The target is the Swi5-dependent recombination DNA repair protein 1 homolog from Daphnia.

Target sequence: MENSMEQIIKRIKEKEEILRKLKMVKLHRAKHNTTELENLIKEWLGVCQQTLQDLEQKLKDQSSDSADIGIPKILEHLNIEPELVGYSIEDEMFTN

Starting antibody Fv, with each chain numbered sequentially: VH: EVQLVESGGGLVQPGGSLRLSCAASGFTLSDYDMHWVRQAPGKGLEWVASIDPDDGDTYYADSVKGRFTISADTSKNTAYLQMNSLRAEDTAVYYCARDLRSPHPLLRGRFDYWGQGTLVTVSS VL: DIQMTQSPSSLSASVGDRVTITCRASQSVTNLIAWYQQKPGKAPKLLIYSTDILYSGVPSRFSGSRSGTDFTLTISSLQPEDFATYYCQQADTYTGTITFGQGTKVEIK

Folding the sequences together gives this model.
């Protein structure tokens, strides 16, 4: 279980790096083709959100201590700003 | 041109079996997730099954688990739905659908091409 | 399991009207929401995916939006070819399940 959790966290860190690279591409392309770039970023935002939701669910399924499992806690562990992945801490849901 | 053509529908008694085929042309089946979606007469859309042809993972709606099997034969560019232990509530038009190609395996549920559908009637 | 509740179940409208269809998720979901159009006797067609991305070849009068768990399809000026039934769809990649809303029929007034 801990090995599975560490493997999942490693995969999330890999996805975080992909997201950071996509944001750099977004900034570079903003002056050339904003519609295509916006769609690509929306698709990758969806990937990040789905990864976080799958991880949350997998951790809850594998842990008896599910009260400490949630997307805010996962983001905190990964040092990812909630706004980067379209998550509202106040609303406790994805909003973007 | 992308096309999906379903076949194999018909009238069958409760408890019977049918095998549906979805022949694909204009694209390579193994590059796309494939889905079966059904629609009972006068009703809405209901997802039935999915297959990821890269790793062979399959997914089923609870209403058909254990009775239906989705498969693909990449050499024939064809997907299949084996339906066993059919019930009256399985009566529907069955569509096959292709998922939009994605550079990332987590992007699903964007069915960009559909077949014409094949009618399955389960009646005594 | 995630439920997608569409409203209204049907509506009557005239050519040129602005039409709004809402789909509510029973819990928090990602932005991976799609919209389909279906005409009688025909297969569905993809309109919108990832909440607001217009599928290739779909007219720009179609748009999608989100507010929390409410997802909206808007047709800014209804055309004769837009009289159809519309479905939203959610995909859950953890379980591999896909859920359609129950449909909204748009009819000629």
């Amino acid at each position: 279980m801990e090995n599975s959790m560490e493997q999942i966290i490693k995969r999330i860190k890999e996805k975080e790096e992909i997201l950071r690279k996509l944001k750099m591409v977004k900034l570079h392309r903003a002056k050339h083709n904003t519609t295509e770039l916006e769609n690509l970023i929306k698709e990758w935002l969806g990937v990040c959100q789905q990864t976080l939701q799958d991880l949350e669910q997998k951790l809850k399924d594998q842990s008896s201590d599910s009260a400490d499992i949630g997307i805010p806690k996962i983001l905190e562990h990964l040092n990812i700003e909630p706004e980067l992945v379209g998550y509202s801490i106040e609303d406790e849901m994805f909003t973007n | 041109e992308v096309q999906l053509v379903e076949s194999g529908g018909g009238l069958v008694q409760p408890g019977g079996s049918l095998r549906l085929s979805c022949a694909a042309s204009g694209f390579t089946l193994s590059d796309y997730d494939m889905h079966w979606v059904r629609q009972a007469p006068g009703k809405g859309l209901e997802w039935v099954a999915s297959i990821d042809p890269d790793d062979g993972d399959t997914y089923y709606a609870d209403s058909v688990k254990g009775r239906f099997t989705i498969s693909a034969d990449t050499s024939k560019n064809t997907a299949y739905l084996q339906m066993n232990s059919l019930r009256a509530e399985d009566t529907a038009v069955y569509y096959c659908a292709r998922d939009l190609r994605s550079p990332h395996p987590l992007l699903r549920g964007r069915f960009d091409y559909w077949g014409q559908g094949t009618l399955v009637t389960v009646s005594s | 399991d995630i439920q997608m509740t569409q409203s209204p179940s049907s509506l009557s409208a005239s050519v040129g009207d602005r039409v709004t269809i809402t789909c509510r998720a029973s819990q928090s979901v990602t932005n991976l929401i799609a919209w389909y159009q279906q005409k009688p006797g025909k297969a569905p067609k993809l309109l919108i995916y990832s909440t607001d991305i217009l599928y290739s070849g779909v007219p720009s009068r179609f748009s999608g939006s989100r507010s929390g768990t409410d997802f909206t399809l808007t047709i800014s000026s209804l055309q004769p070819e837009d009289f159809a039934t519309y479905y939203c769809q959610q995909a859950d990649t953890y379980t591999g399940t896909i859920t359609f809303g129950q449909g909204t029929k748009v009819e000629i007034k």

All structures and outcomes described here come from computation, and none has been measured in the laboratory.

## Design 1: light-chain T30→S

Light-chain T30, in CDR-L1, rests against the target's Q49, Q50 and Q53 and hydrogen-bonds to Q50. The swap T30→S ranks better and becomes the current lead. Serine keeps the bond to Q50, and its backbone now bonds to Q53, while light-chain framework residue R66 gains contact with target N96. Dropping the methyl group may let the loop settle more comfortably against the helix.

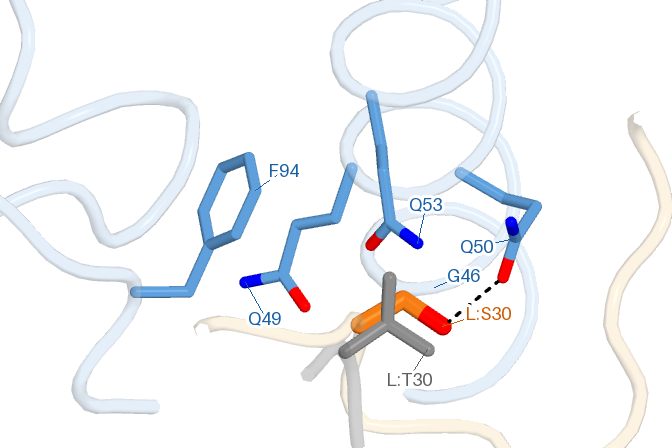
Light-chain T30→S near target Q49, Q50 and Q53, with the old side chain in gray, the new one in orange and target residues in blue. Here and below, any dashes link polar atoms that lie close in one sampled model; the discussion ignores those that don't recur across predictions.

## Design 2: light-chain S28→T

In the same loop, light-chain S28 touches target M93 and hydrogen-bonds to the backbone of target F94. With S28→T, the prediction is essentially unchanged, and serine stays. Threonine makes the same contacts, which suggests that the shared hydroxyl does the work and the extra methyl adds little.

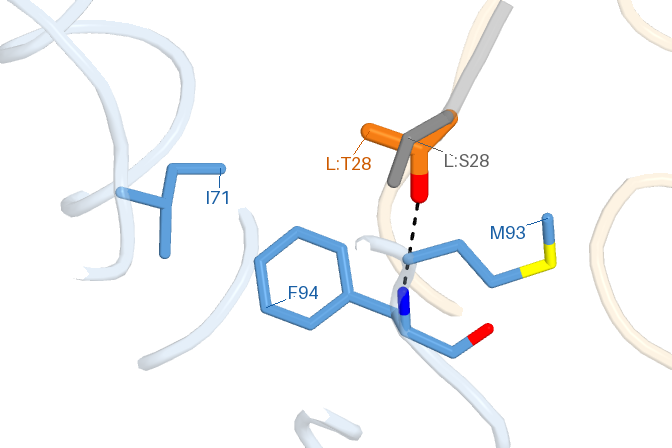
Light-chain S28→T beside target M93 and F94.

## Design 3: light-chain N31→D

Light-chain N31 hydrogen-bonds to the backbone of target K42, and its own backbone bonds to target Q49. N31→D brings a large predicted loss, with no reliable placement of the antibody on the target. Aspartate has nearly the shape of asparagine, but it is charged and lacks the amide NH2. It probably cannot replace the hydrogen bond that asparagine donates to a backbone carbonyl.

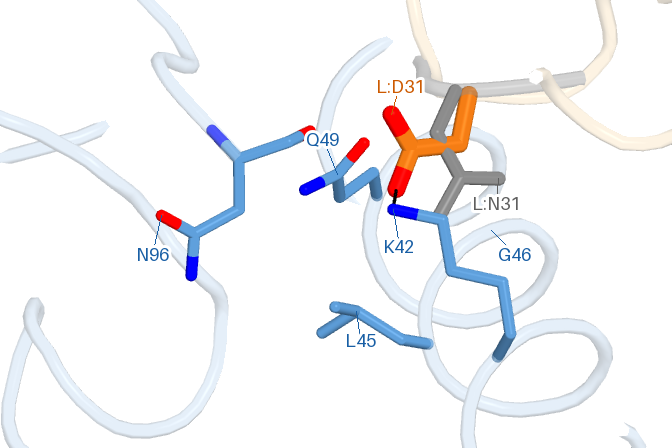
Light-chain N31→D near target K42, G46 and Q49.

## Design 4: light-chain T93→H

In CDR-L3, light-chain T93 lies against target Q50 and hydrogen-bonds to both Q50 and D54. The T93→H design ranks about level with the current lead, which is kept. Histidine retains the bond to D54 and touches both residues, but gives up the bond to Q50. Added surface contact seems to offset the lost polar interaction.

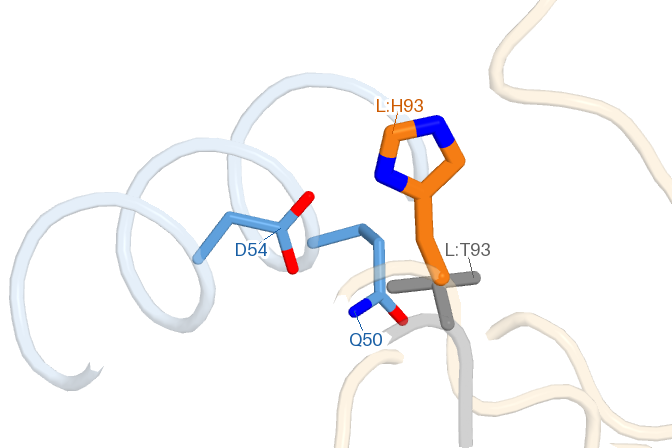
Light-chain T93→H with target Q50 and D54.

## Design 5: light-chain Q27→L

Light-chain Q27, in CDR-L1, only grazes target Q53. Q27→L comes out behind in the prediction and is set aside. Leucine finds no lasting contact with the target. So faint an interaction hardly explains the loss, though a polar side chain may suit this edge of the interface better than a hydrophobic one.

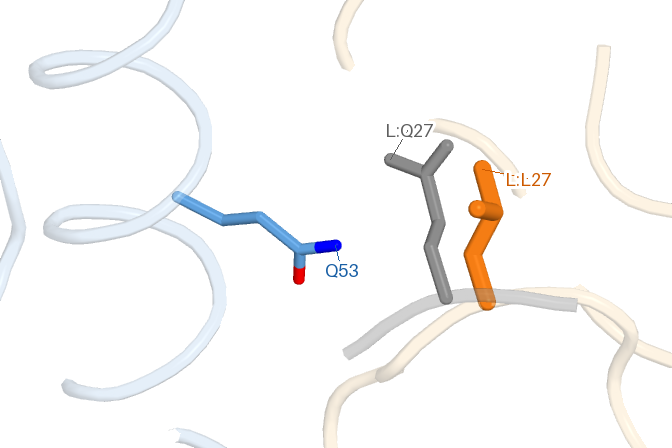
Light-chain Q27→L near target Q53.

## Design 6: light-chain S50→K

In CDR-L2, light-chain S50 sits just within reach of the target's K42 and E43. After S50→K the design ranks far worse, and no dependable model of the complex emerges. Lysine could in principle pair with E43, but it also brings a long, positive side chain close to K42. Crowding or repulsion is a plausible cause, so a residue with little contact need not have room to grow.

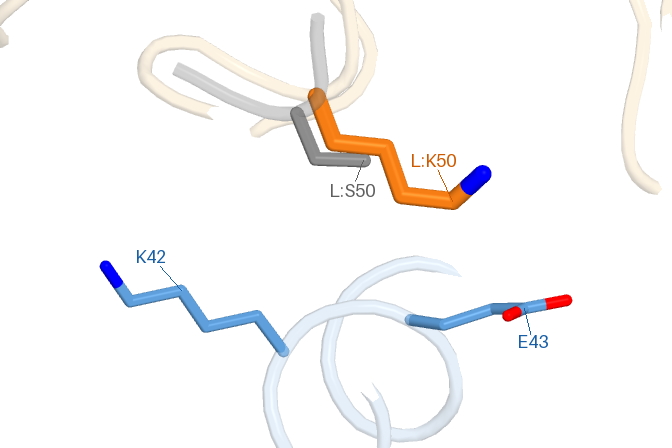
Light-chain S50→K beside target K42 and E43.

## Design 7: light-chain N31→T + I53→R

This design combines light-chain N31→T + I53→R. N31 bonds to the target's K42 backbone and to Q49, while I53, in CDR-L2, lies across target N39, K42 and E43. The pair comes out far behind, leaving the binding mode uncertain. Threonine may be too short to reproduce the amide's bond, and arginine puts positive charge near K42. Neither can be singled out, although N31→D has shown that position 31 is sensitive on its own.

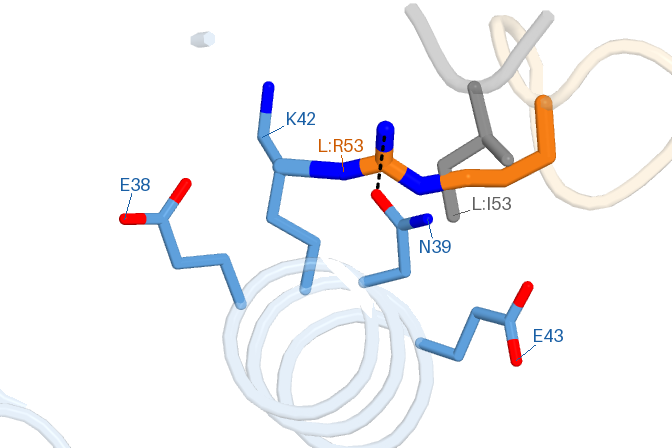
Light-chain I53→R near target N39, K42 and E43.

## Design 8: light-chain L32→F

Light-chain L32, in CDR-L1, covers target G46 and Q50, where the glycine leaves the helix surface open to a close approach. L32→F gives neither a predicted gain nor a loss, so leucine remains. The ring keeps those contacts and also reaches target V47. The site apparently accepts a larger hydrophobic group without rewarding it.

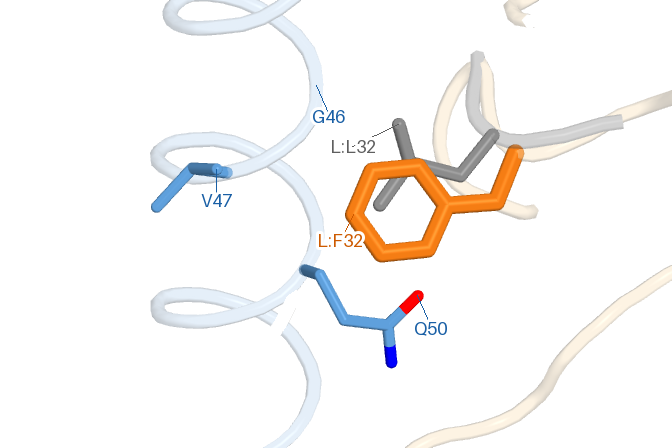
Light-chain L32→F against target G46, V47 and Q50.

## Design 9: heavy-chain R110→E

Heavy-chain R110, in CDR-H3, forms a salt bridge with target E43. Reversing its charge with R110→E causes a large predicted loss, and the complex can no longer be modelled with confidence. The likely reason is electrostatic: the swap removes the partner of E43 and puts another carboxylate in its place.

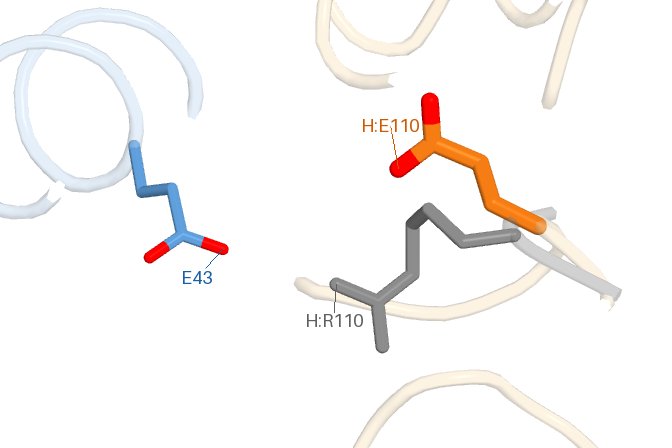
Heavy-chain R110→E near target E43, with the variant overlaid on the earlier design's pose.

## Design 10: light-chain D52→E

Light-chain D52, in CDR-L2, makes a salt bridge to target K42. The ranking holds steady with D52→E, and the current lead keeps its aspartate. Glutamate preserves the bridge and also leans against the lysine. Because lysine is flexible, it can presumably meet an acid of either length.

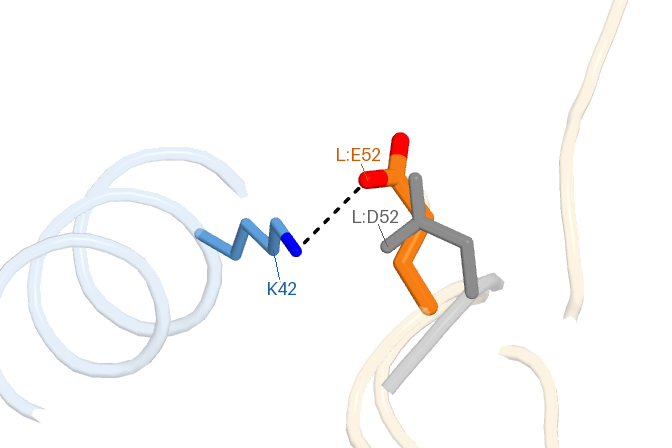
Light-chain D52→E with target K42.

## Design 11: light-chain S30→Y + N31→G

Neighboring residues change together in light-chain S30→Y + N31→G. S30 touches target Q49 and hydrogen-bonds to Q50 and Q53, while N31 links to Q49 and the K42 backbone. This design ranks far worse and yields no trustworthy pose. Tyrosine may be too bulky where serine is favored over threonine, and glycine removes the amide while loosening the loop. Either swap could account for the result.

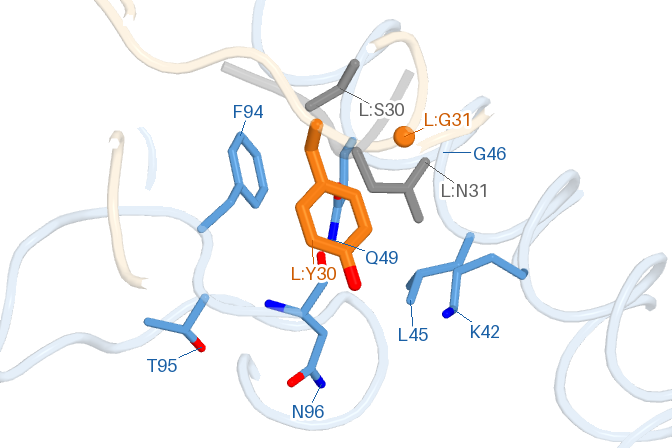
Light-chain S30→Y + N31→G near target K42, G46 and Q49, with the variant overlaid on the earlier design's pose.

## Design 12: heavy-chain R101→V

Heavy-chain R101 belongs to CDR-H3 but has no persistent contact with the target. R101→V is a predicted loss, so arginine stays. Valine merely brushes target L40, and the contacts do not explain the outcome. An indirect effect on the loop's shape or charge is possible.

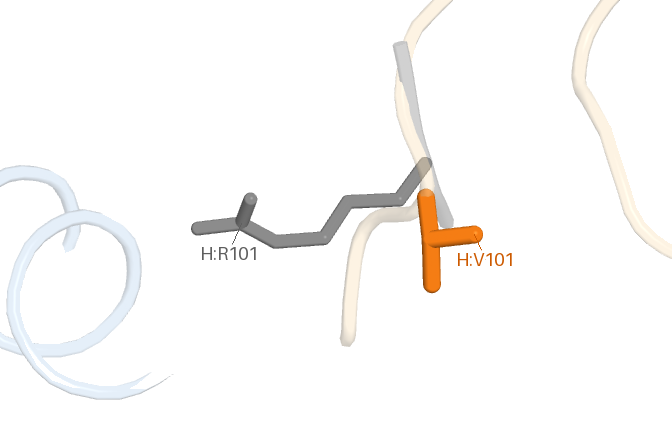
Heavy-chain R101→V, with the old binder overlaid on the new pose and no target residue near enough to draw.

## Design 13: heavy-chain H104→W + light-chain N31→Y

Both chains change in heavy-chain H104→W + light-chain N31→Y. H104, in CDR-H3, touches target K15, W44 and V47 and hydrogen-bonds to K15, while N31 holds its bonds to Q49 and the K42 backbone. The combination falls far behind in the prediction, without a credible docked arrangement. Every design that replaces N31 shares this result, making tyrosine a likely culprit, but the effect of tryptophan at 104 cannot be separated from it.

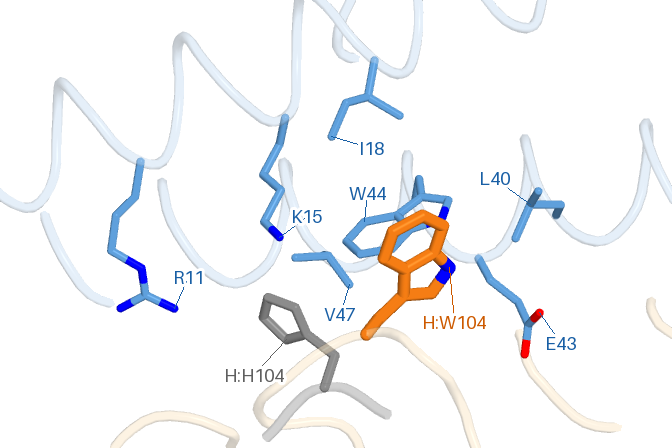
Heavy-chain H104→W near target K15, W44 and V47, with the variant overlaid on the earlier design's pose.

## Design 14: heavy-chain P103→W

Heavy-chain P103, also in CDR-H3, makes no regular contact with the target. P103→W comes out ahead in the prediction and joins light-chain S30 in the current lead. Tryptophan spreads over target L40, E43, W44 and V47 and hydrogen-bonds to E43, while heavy-chain H104 loses touch with W44. The indole seems well matched to this patch, offering a broad face to the hydrophobic residues and an NH to the glutamate.

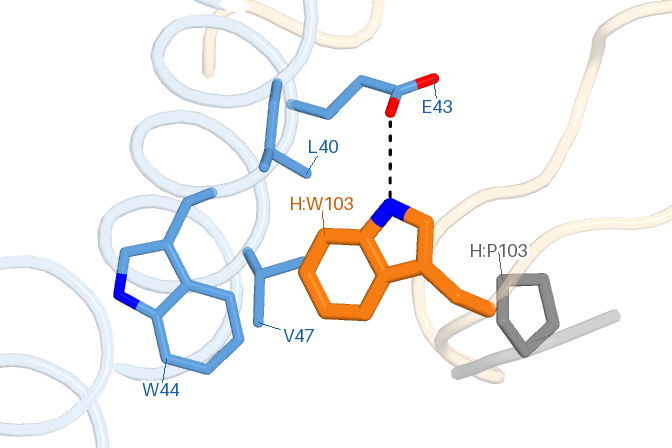
Heavy-chain P103→W against target L40, E43, W44 and V47.

## Design 15: light-chain Y94→T

Light-chain Y94, in CDR-L3, lies along target D54, Q57, K58 and D61 and hydrogen-bonds to D61. With Y94→T the design ranks worse and is dropped. Threonine bonds to D54 through both side chain and backbone and still touches Q57, but it falls short of K58 and D61. These local bonds apparently do not make up for the tyrosine's reach along the helix.

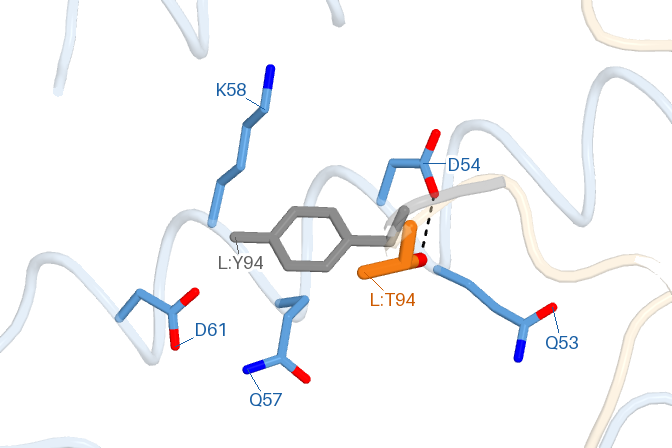
Light-chain Y94→T with target D54, Q57, K58 and D61.

## Design 16: heavy-chain H104→F

With W103 beside it, heavy-chain H104 now rests only on target V47. The swap H104→F produces a predicted loss, and histidine is retained. Phenylalanine contacts target L40, E43, W44 and V47, but W103 loses its hold on L40 and E43, including the hydrogen bond. The rings appear to compete for the same patch, so one gains contact at the other's expense.

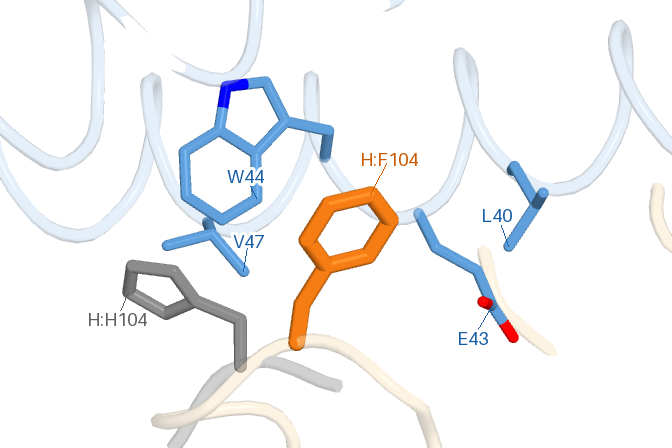
Heavy-chain H104→F near target L40, E43, W44 and V47, with the old binder overlaid on the new pose.

## Design 17: light-chain L32→M

Light-chain L32 still sits over target G46 and Q50. L32→M leaves the ranking much as it was, and the swap is not kept. Methionine stays on G46 but trades Q50 for V47. As with phenylalanine, this suggests a site that tolerates hydrophobic side chains of different shapes.

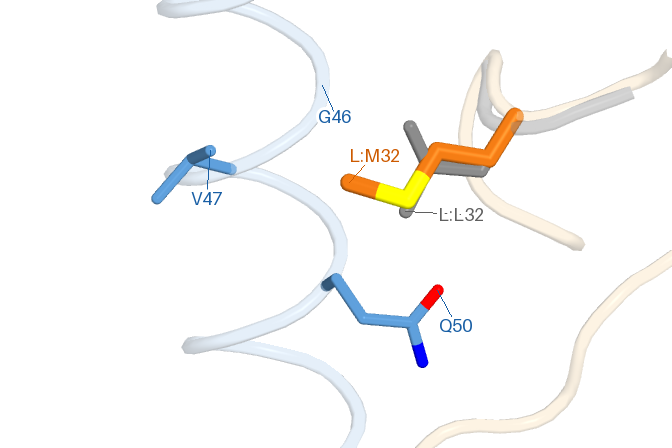
Light-chain L32→M beside target G46, V47 and Q50.

## Design 18: light-chain V29→I + L32→I

CDR-L1 receives the paired swap light-chain V29→I + L32→I. V29 has only glancing contact with target Q53 and F94, while L32 covers G46 and Q50. Together they give a predicted gain and become the current lead. I29 settles against Q53, I32 keeps the contacts of leucine, and heavy-chain L106 gains contact with target Q50. A closer fit along the helix may explain the gain, but neither swap is tested alone, so the credit belongs to the pair.

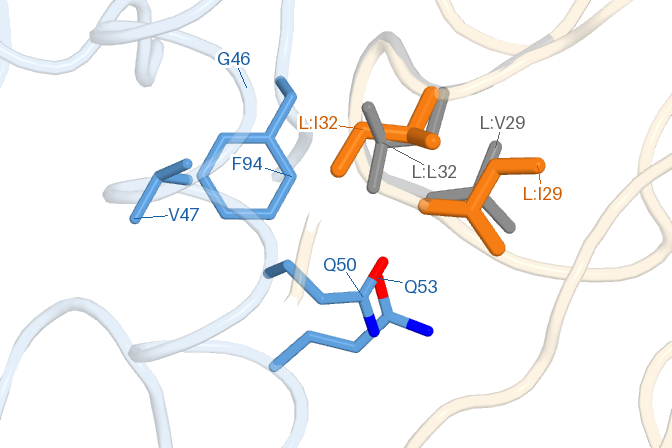
Light-chain V29→I + L32→I near target G46, Q50, Q53 and F94.

## The final design and what the target favors

The best design overall is design 18, which carries heavy-chain P103→W and light-chain V29→I + T30→S + L32→I. It ranks far better than the starting antibody, and its interface is predicted with confidence.

Final sequence: VH: EVQLVESGGGLVQPGGSLRLSCAASGFTLSDYDMHWVRQAPGKGLEWVASIDPDDGDTYYADSVKGRFTISADTSKNTAYLQMNSLRAEDTAVYYCARDLRSWHPLLRGRFDYWGQGTLVTVSS VL: DIQMTQSPSSLSASVGDRVTITCRASQSISNIIAWYQQKPGKAPKLLIYSTDILYSGVPSRFSGSRSGTDFTLTISSLQPEDFATYYCQQADTYTGTITFGQGTKVEIK

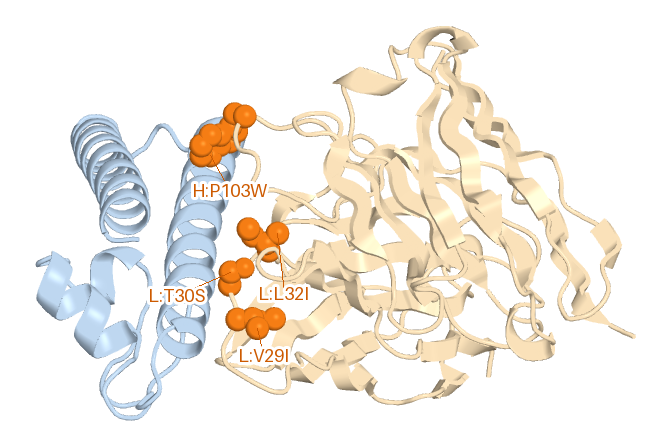
The whole final complex, with the target in pale blue, the binder in pale orange and side chains that differ from the start as orange spheres.

The predictions favor a binder that follows the target's helix from N39 to D61, while light-chain S28 and R66 hold the loop from M93 to N96. In CDR-L1, they favor a small hydroxyl-bearing residue at 30 and asparagine at 31, whose amide meets the target's K42 backbone. Position 32 accepts varied hydrophobic side chains over target G46, and isoleucines at 29 and 32 do well together.

On the target patch formed by L40, E43, W44 and V47, the predictions favor tryptophan at heavy-chain 103, with histidine left at 104. Farther along, they prefer a long aromatic side chain with a hydroxyl at light-chain 94, reaching target D61. Charges are best kept complementary, with aspartate or glutamate at light-chain 52 for target K42 and arginine retained at heavy-chain 110, where it can pair with target E43.

The predictions argue against replacing light-chain N31, placing lysine at light-chain 50, reversing the charge at heavy-chain 110, shortening light-chain Y94 or setting phenylalanine beside heavy-chain W103. They also favor keeping light-chain Q27 and heavy-chain R101, where hydrophobic replacements rank worse even though the original residues have little or no contact with the target.